# Engineering a nanobody against a Shewanella algae iron chaperone

## The starting design

The starting design was a 122-residue nanobody (VHH), modelled against an iron chaperone from Shewanella algae, or possibly one domain of it. All structures and binding outcomes here were computed, and none came from an assay.

Target: MSNSDLKSSEVDDYISAQSADVRKVLEELRSVIWKSAPYICELMNYNIPAFALVEGGKREKQIMIAGYKKHVGFYPHPDVIEEFKNSYRASNTQKVLFNFL

Starting nanobody: QVQLVESGGGSVQPGGSLRLSCVVSGYDISKNYFGWFRQVPGKGLEWVSGIDGKNRKTYYADSVKGRFTISQDNAKNTVYLQMNSLKPEDTAMYYCAAGVMLSPLFEFMGYWGKGTQVTVSS

Here is the predicted structure of the unmutated complex.
């Protein structure tokens, strides 16, 4: 367990409000995101779950996820995508995330 | 560098129409998924419509089916949202986004515009 992890009850509430199938996918995405980076802080942005990859990180350092009636959205900021493309950790993170799907 | 620029927002009365445009640069819309999203202040980001650029298949949230039409013009590198029979409930900031549809149940959207405001009021 890392002191850099910080979960949010608002994210819990958002995910629990989704249908069973969407909730399961969102919880799996949440888990994979936490494993993808050394620091994660959960928050709400645009009133959907967001995961900041650095302390105090704003949208440009965030991944967001959303649940809809019949599907799930995965919304990393372009700067996060570029960081993952350019690093050893990003390659492992992409493999884990895409293999999950 | 990928950029998405929305335009075409504005104010209309209920029953009116607007056409939103999203000019895309640096991203191949003919091979990937493009979507429109919206947010009413105080509510969560909502998916509105999507188009799969490879097969031109279109998708709509139930709340807009029959009223909104998504389309694309590859020569102009532009995606459109034709919004007809507008209702006050359609008032929101509208965003375009580019990414991939990994499955019918899962979308990846990496690139976002800054949004254009649509206001529907009497």
């Amino acid at each position: 367990m890392s002191n850099s992890d910080l979960k949010s009850s608002e994210v819990d509430d958002y995910i629990s409000a989704q249908s069973a199938d969407v909730r399961k996918v969102l919880e799996e995405l949440r888990s994979v995101i936490w494993k993808s980076a050394p620091y994660i802080c959960e928050l709400m942005n645009y009133n959907i779950p967001a995961f900041a990859l650095v302390e105090g990180g704003k949208r440009e350092k965030q991944i967001m996820i959303a649940g809809y009636k019949k599907h799930v959205g995965f919304y990393p900021h372009p700067d996060v995508i570029e960081e993952f493309k350019n690093s050893y950790r990003a390659s492992n993170t992409q493999k884990v995330l895409f293999n999950f799907l | 560098q990928v950029q998405l620029v929305e335009s075409g927002g504005g104010s209309v009365q209920p029953g009116g129409s607007l056409r939103l445009s999203c000019v895309v640069s640096g991203y191949d819309i003919s091979k990937n998924y493009f979507g429109w999203f919206r947010q009413v202040p105080g509510k969560g980001l909502e998916w509105v419509s999507g188009i799969d650029g490879k097969n031109r298949k279109t998708y709509y949230a139930d709340s807009v089916k029959g009223r909104f039409t998504i389309s694309q013009d590859n020569a102009k590198n532009t995606v459109y949202l034709q919004m007809n029979s507008l209702k006050p409930e359609d008032t929101a900031m509208y965003y375009c986004a580019a990414g991939v549809m990994l499955s019918p149940l899962f979308e990846f959207m990496g690139y976002w515009g800054k949004g254009t405001q649509v206001t529907v009021s009497s």

Residues are numbered sequentially along each chain, not by an antibody scheme.

The nanobody's CDR3 loop lay along a target strand, with the backbones of L105, E107 and M109 hydrogen-bonded to target V72 and F74. The side chains of E107 and M109 met target Y75, while F106 and F108 met target F74. The framework also took part: F37 and W112 rested on target Y75, W47 lay against target Y68 and H71, and D62 formed a salt bridge with target K69. Framework Q39, K43 and L45 held the target's Y46 to I48 stretch.

Each candidate carried mutations in the nanobody and was compared with the baseline, the best design up to that point.

## E107->I

CDR3 residue E107 packed against target H71 and Y75 and hydrogen-bonded to both. In simulations, the isoleucine variant was predicted to bind far less favorably than the baseline. No reliable pose emerged. Isoleucine cannot form side-chain hydrogen bonds, and its branch near the backbone may have fitted poorly.

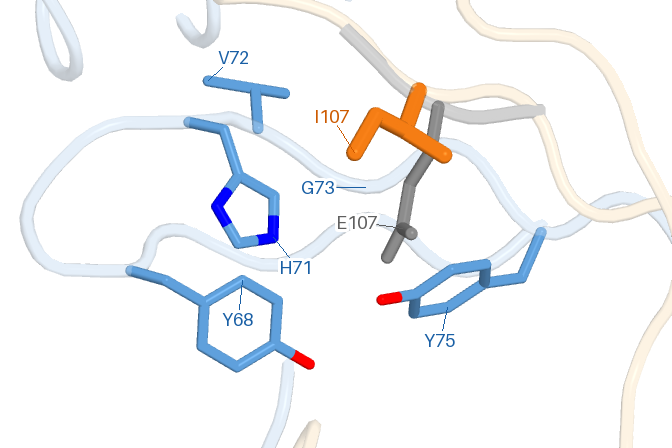
E107->I near target H71 and Y75, with the old side chain gray, the new one orange and target residues blue. Dashes in these pictures mark polar contacts in a single prediction; only those that persist from model to model count as bonds in the text.

## E107->Q and M109->W

Glutamine replaced E107, and tryptophan replaced M109, which lay on target Y75. The pair was a large predicted regression, and its placement was uncertain. Glutamine removed a charge and tryptophan added bulk, but their effects could not be separated.

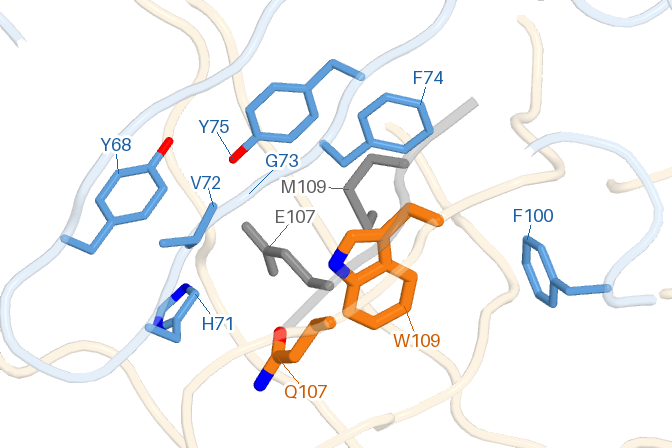
E107->Q and M109->W near target H71, F74 and Y75.

## E107->D and Y111->F

This candidate shortened the acid beside target H71 and Y75 and removed the hydroxyl from Y111, which touched target P78. The modelled interface was plausibly less stable, with no dependable pose. Aspartate may have lacked glutamate's reach, although the second mutation could have contributed.

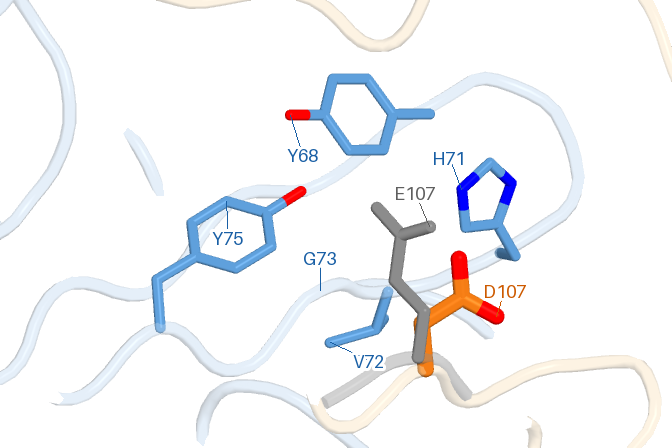
E107->D beside target H71 and Y75.

## L102->F and F106->R

In CDR3, L102 had no lasting target contact, whereas F106 nestled against target L29, V72 and F74. The prediction was sharply reduced binding, and the complex could not be placed confidently. Putting a charge into that hydrophobic patch was the likelier cause, though neither mutation was tested alone.

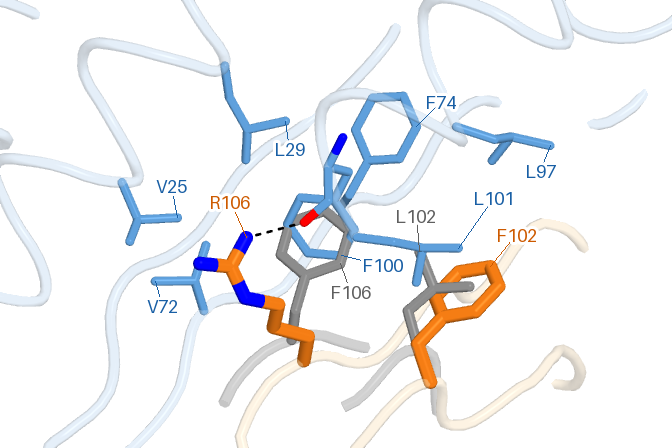
L102->F and F106->R near target L29, V72 and F74.

## E107->V and Y111->V

Valines replaced both the glutamate at target H71 and Y75 and the tyrosine at target P78. All told, the variant was expected to bind much more weakly. Its pose was unresolved. Like isoleucine, valine at 107 offered an early branch and no polar group, which may have explained the loss.

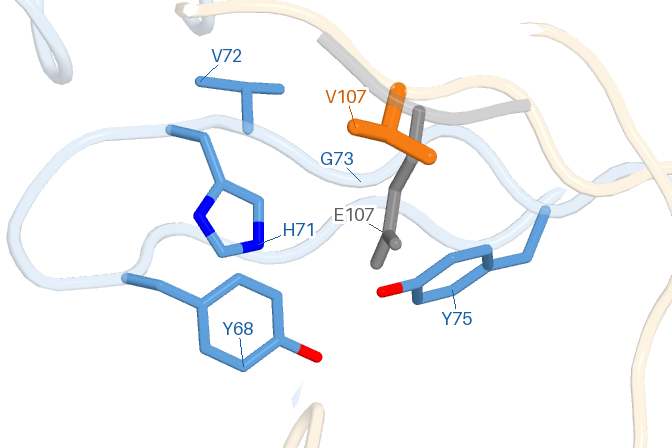
E107->V beside target H71 and Y75.

## F106->W and E107->M

The ring against target L29, V72 and F74 was enlarged, and the neighboring glutamate became methionine. Computed binding was far less favorable than the baseline's, with no trustworthy pose. Crowding at 106, lost hydrogen bonds at 107, or both could have been responsible.

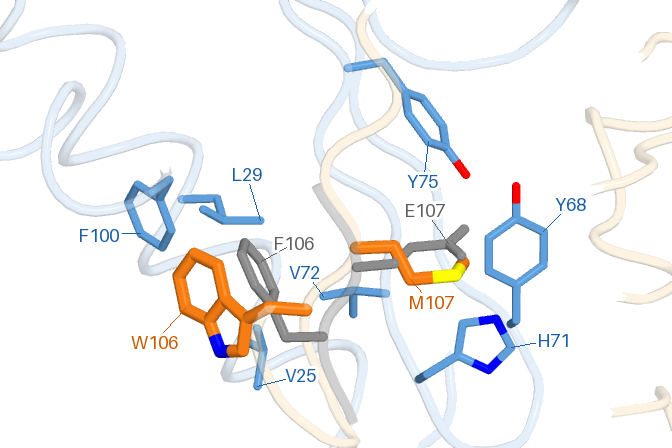
F106->W and E107->M near target L29, V72, H71 and Y75.

## L105->N

L105 engaged the target only through a backbone hydrogen bond to V72. Asparagine brought essentially no predicted change. It kept that bond, added one to the backbone of target K70 and leaned on target H71. The cost of stripping water from its amide may have offset these gains.

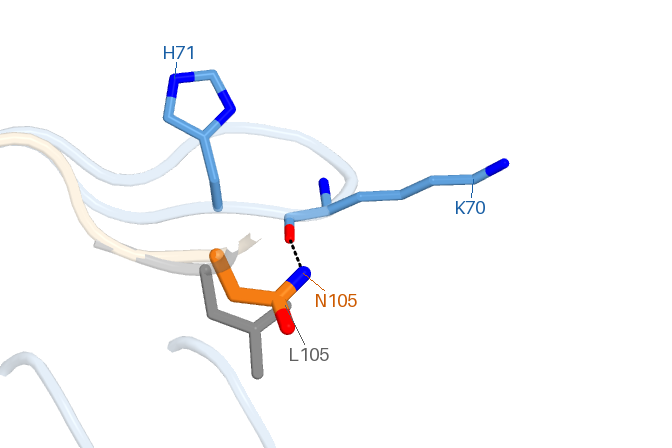
L105->N beside target K70 and H71.

## E107->L

Leucine alone replaced the glutamate bonded to target H71 and Y75. The computed interface was plausibly less stable. L107 retained the backbone pairing and touched target H71, but lost the side-chain hydrogen bonds and the packing on target Y75. Nonpolar contact apparently could not make up for them.

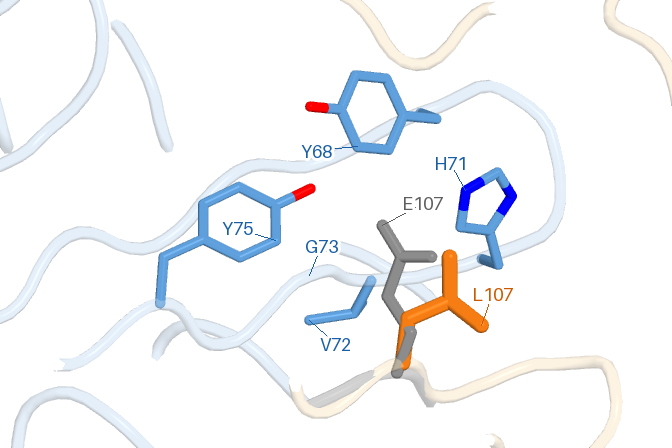
E107->L beside target H71 and Y75.

## F108->W and Y111->L

F108 lay against target F74, P76 and I81, and Y111 against target P78. Changing both was predicted to reduce binding greatly and left no convincing pose. Tryptophan may have been too large for the site, but its effect was not isolated.

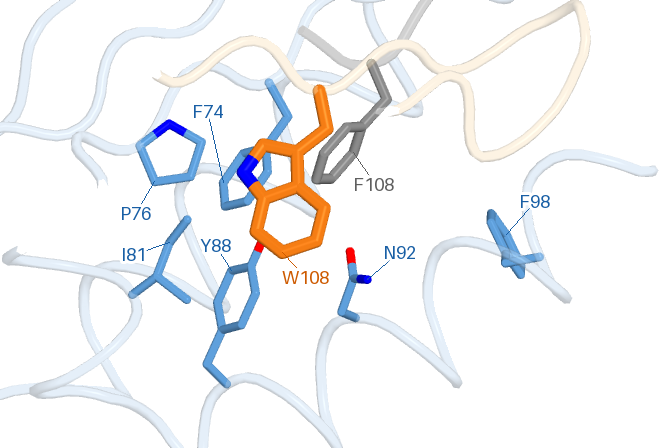
F108->W near target F74, P76 and I81.

## E107->N and F108->Y

A short amide replaced the glutamate at target H71 and Y75, and the ring on target F74, P76 and I81 gained a hydroxyl. Overall, much weaker binding was expected. The pose was again uncertain, so poor reach at 107 and a buried hydroxyl at 108 remained only possibilities.

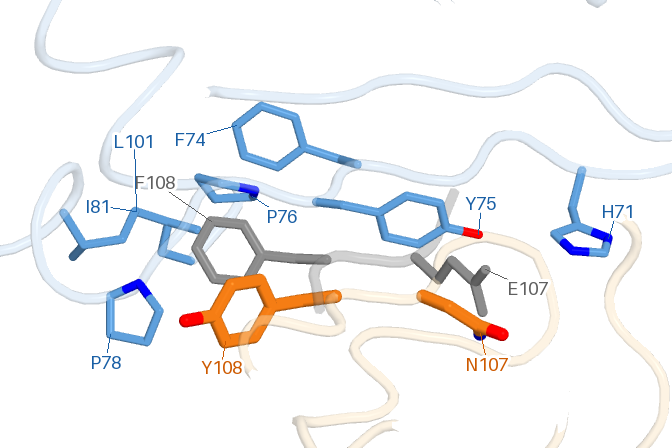
E107->N and F108->Y near target H71, F74, Y75 and P76.

## L102->V and G110->Y

L102 had no steady partner, and G110 only grazed target P76, H77, P78 and I81. In simulations, this variant was predicted to bind more favorably, and it became the baseline. V102 touched target L101, while Y110 took over the contact with target I81 from F108. The new ring probably covered hydrophobic surface that glycine could not, although the gain belonged to the pair.

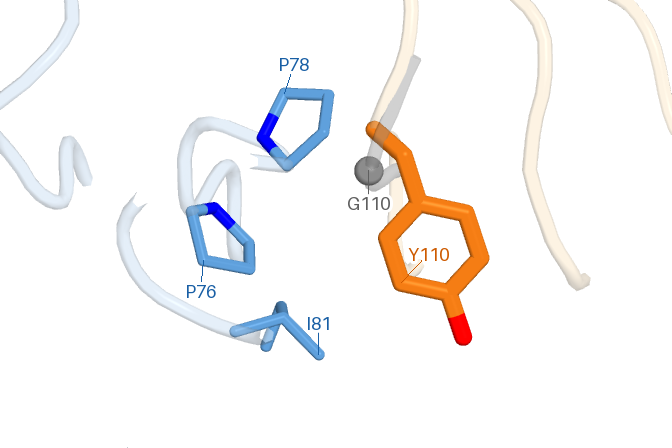
G110->Y beside target P76, P78 and I81.

## L105->F

L105 still contributed only its backbone bond to target V72. Phenylalanine was a predicted improvement and was carried forward. It preserved that bond and packed against target D21, V22 and V25 on a helix, as well as target K70, H71 and V72. The broad ring seemed to fill a space between helix and strand that neither leucine nor asparagine had spanned.

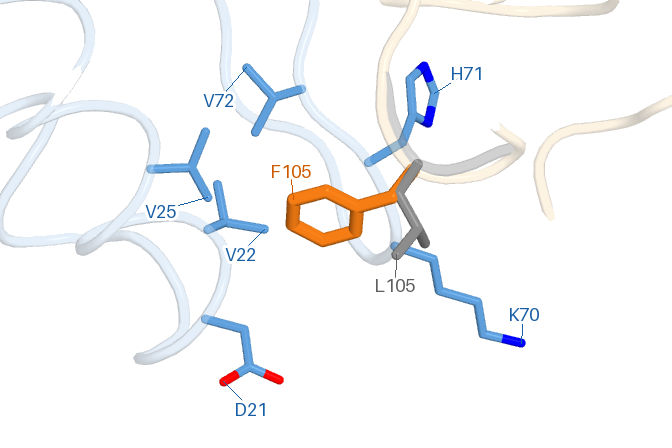
L105->F among target D21, V22, V25, K70, H71 and V72.

## F105->G and E107->A

This candidate removed the ring between the target's helix and strand and truncated E107, which now packed on target H71 and Y75 and hydrogen-bonded to the latter. The modelled interface was plausibly far less stable, and no firm pose was found. Both mutations removed contacting atoms, and glycine may also have loosened the loop.

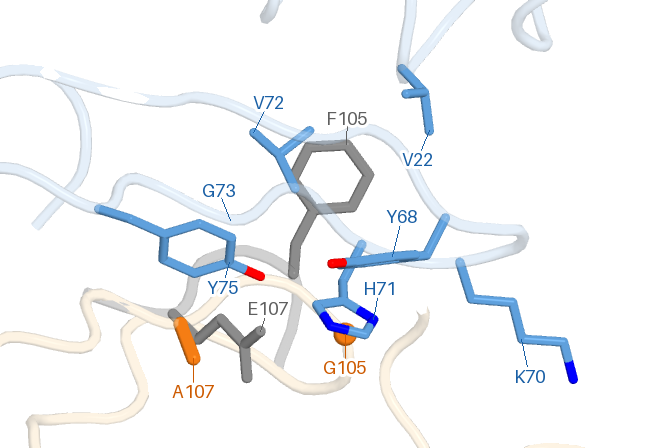
F105->G and E107->A, laid onto the earlier design's pose, near target V22, H71, V72 and Y75.

## F108->L and Y111->R

In this baseline, F108 touched target F74, P76 and L97, and Y111 touched target P78. The two mutations together did little to predicted binding, so the baseline stood. L108 met target F74 and L101, and R111 stayed on target P78, which Y110 no longer reached. Neither position appeared to require a ring.

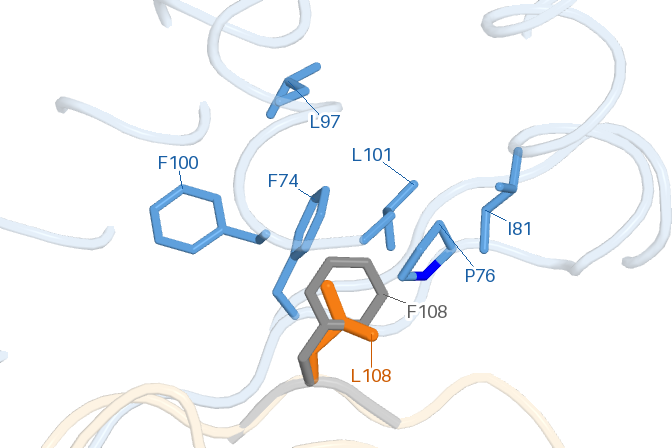
F108->L near target F74, P76, L97 and L101.

## E107->H and F108->I

Histidine replaced the glutamate at target H71 and Y75, and isoleucine replaced the ring on target F74, P76 and L97. All told, this variant was predicted to bind more strongly, and it became the baseline.

H107 stayed paired with the strand and both packed against and hydrogen-bonded to target H71, giving up target Y75. I108 kept target F74 and P76. Elsewhere, Y110 shifted from target P78 to P76, and framework L45 gained a backbone hydrogen bond to target Y68. Histidine's compact, polar ring may have suited the site, but neither mutation could be credited alone.

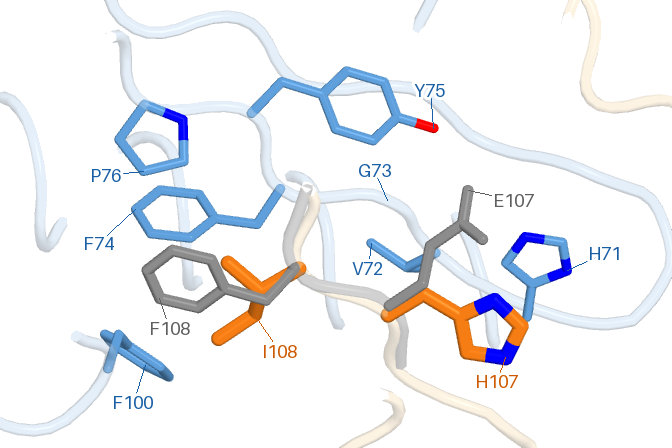
E107->H and F108->I near target H71, F74, Y75 and P76.

## I108->L

I108 packed on target F74 and P76. In simulations, the leucine variant was predicted to bind about as favorably as the baseline, and isoleucine stayed. Leucine made the same contacts, suggesting that the position of the branch mattered little here.

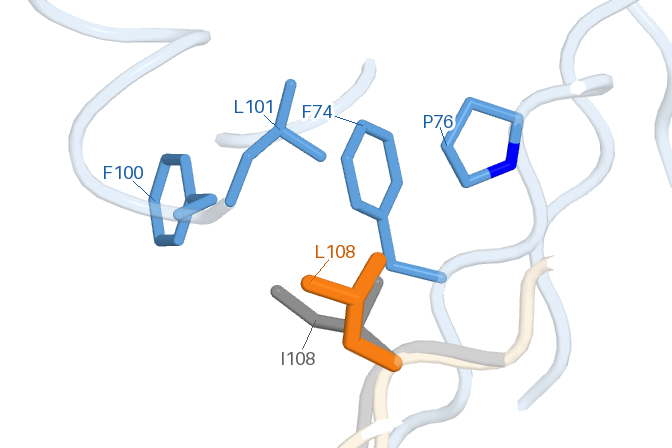
I108->L beside target F74 and P76.

## Y111->V

Valine replaced the tyrosine on target P78, this time alone. The prediction showed no appreciable change, and tyrosine was retained. V111 made no sustained contact, and I108 and Y110 both lost target P76. These contacts seemed dispensable, which pointed to position 107 as the likelier problem in the earlier double-valine candidate.

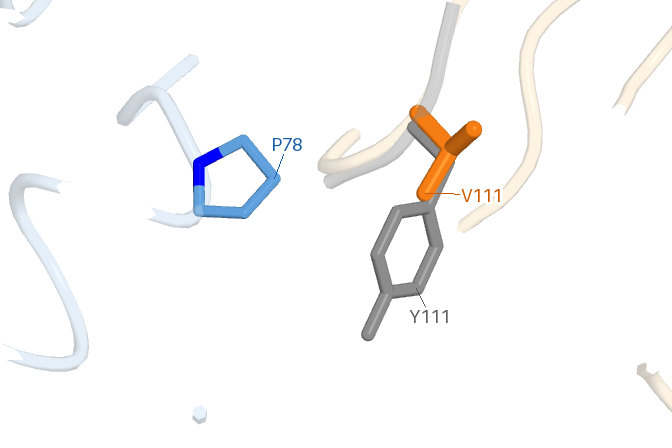
Y111->V near target P78.

## H107->F

H107 packed against target H71 and hydrogen-bonded to it. With phenylalanine, the computed interface was plausibly less stable. F107 kept the backbone pairing and spread over target Y68, H71, G73 and Y75, but lost the side-chain hydrogen bond. Well-placed polarity apparently mattered more than broader packing.

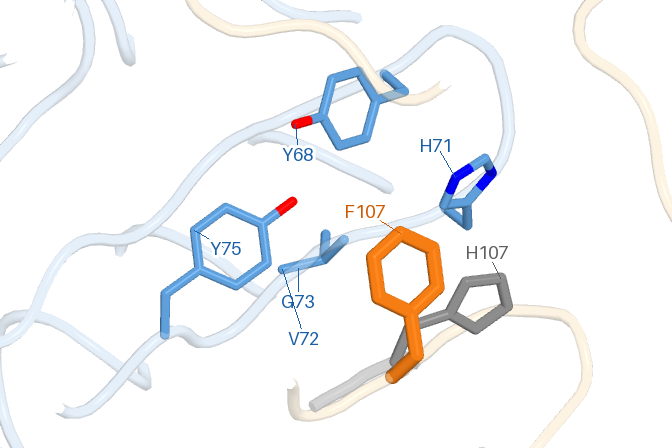
H107->F among target Y68, H71, G73 and Y75.

## Y111->R

Arginine alone replaced the tyrosine resting on target P78. Predicted binding was about the same, and the baseline stood. R111 kept that contact, probably through its long hydrocarbon stem, while Y110 traded target P76 for L101.

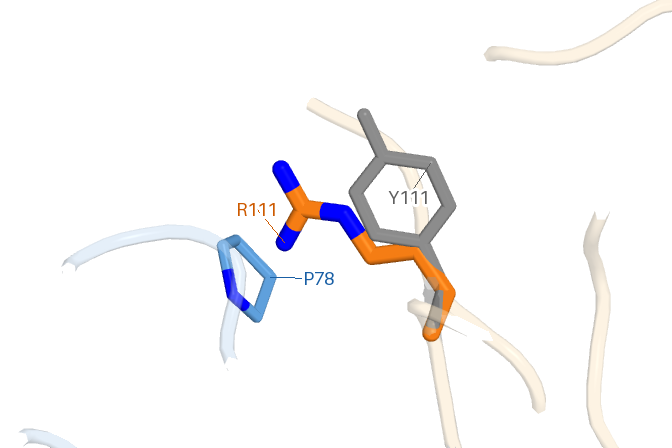
Y111->R beside target P78.

## The final design

The best design carried L102->V, L105->F, E107->H, F108->I and G110->Y. It was predicted to bind far better than the starting nanobody, with a confidently modelled interface.

Final nanobody: QVQLVESGGGSVQPGGSLRLSCVVSGYDISKNYFGWFRQVPGKGLEWVSGIDGKNRKTYYADSVKGRFTISQDNAKNTVYLQMNSLKPEDTAMYYCAAGVMVSPFFHIMYYWGKGTQVTVSS

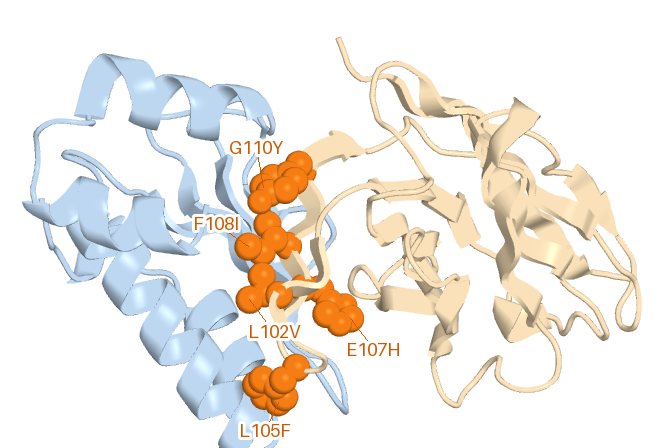
The whole final complex, with the target pale blue, the nanobody pale orange and side chains that differ from the start as orange spheres.

## What the target wants from a binder

The predictions favored a CDR3 paired with target V72 and F74 through the backbone of positions 105, 107 and 109. The framework, never mutated, supported it at target Y46 to I48, Y68, K69, H71 and Y75.

At nanobody position 105, they favored phenylalanine reaching target V22 and V25, the only gain traced to a single mutation. F106 remained against target L29, V72, F74 and F100. Position 107 did best with histidine or glutamate, each able to hydrogen-bond to target H71 or Y75. Position 108 accepted isoleucine, leucine or phenylalanine against target F74. Tyrosine at 110, introduced together with V102, covered target P76 and I81, while position 111 tolerated quite different side chains.

The clearest thing to avoid was a nonpolar side chain at 107. Candidates with aspartate, asparagine or glutamine there also fared poorly, as did those with glycine at 105, arginine or tryptophan at 106, tyrosine or tryptophan at 108, or tryptophan at 109. Each of those carried a second mutation, so these warnings were less certain.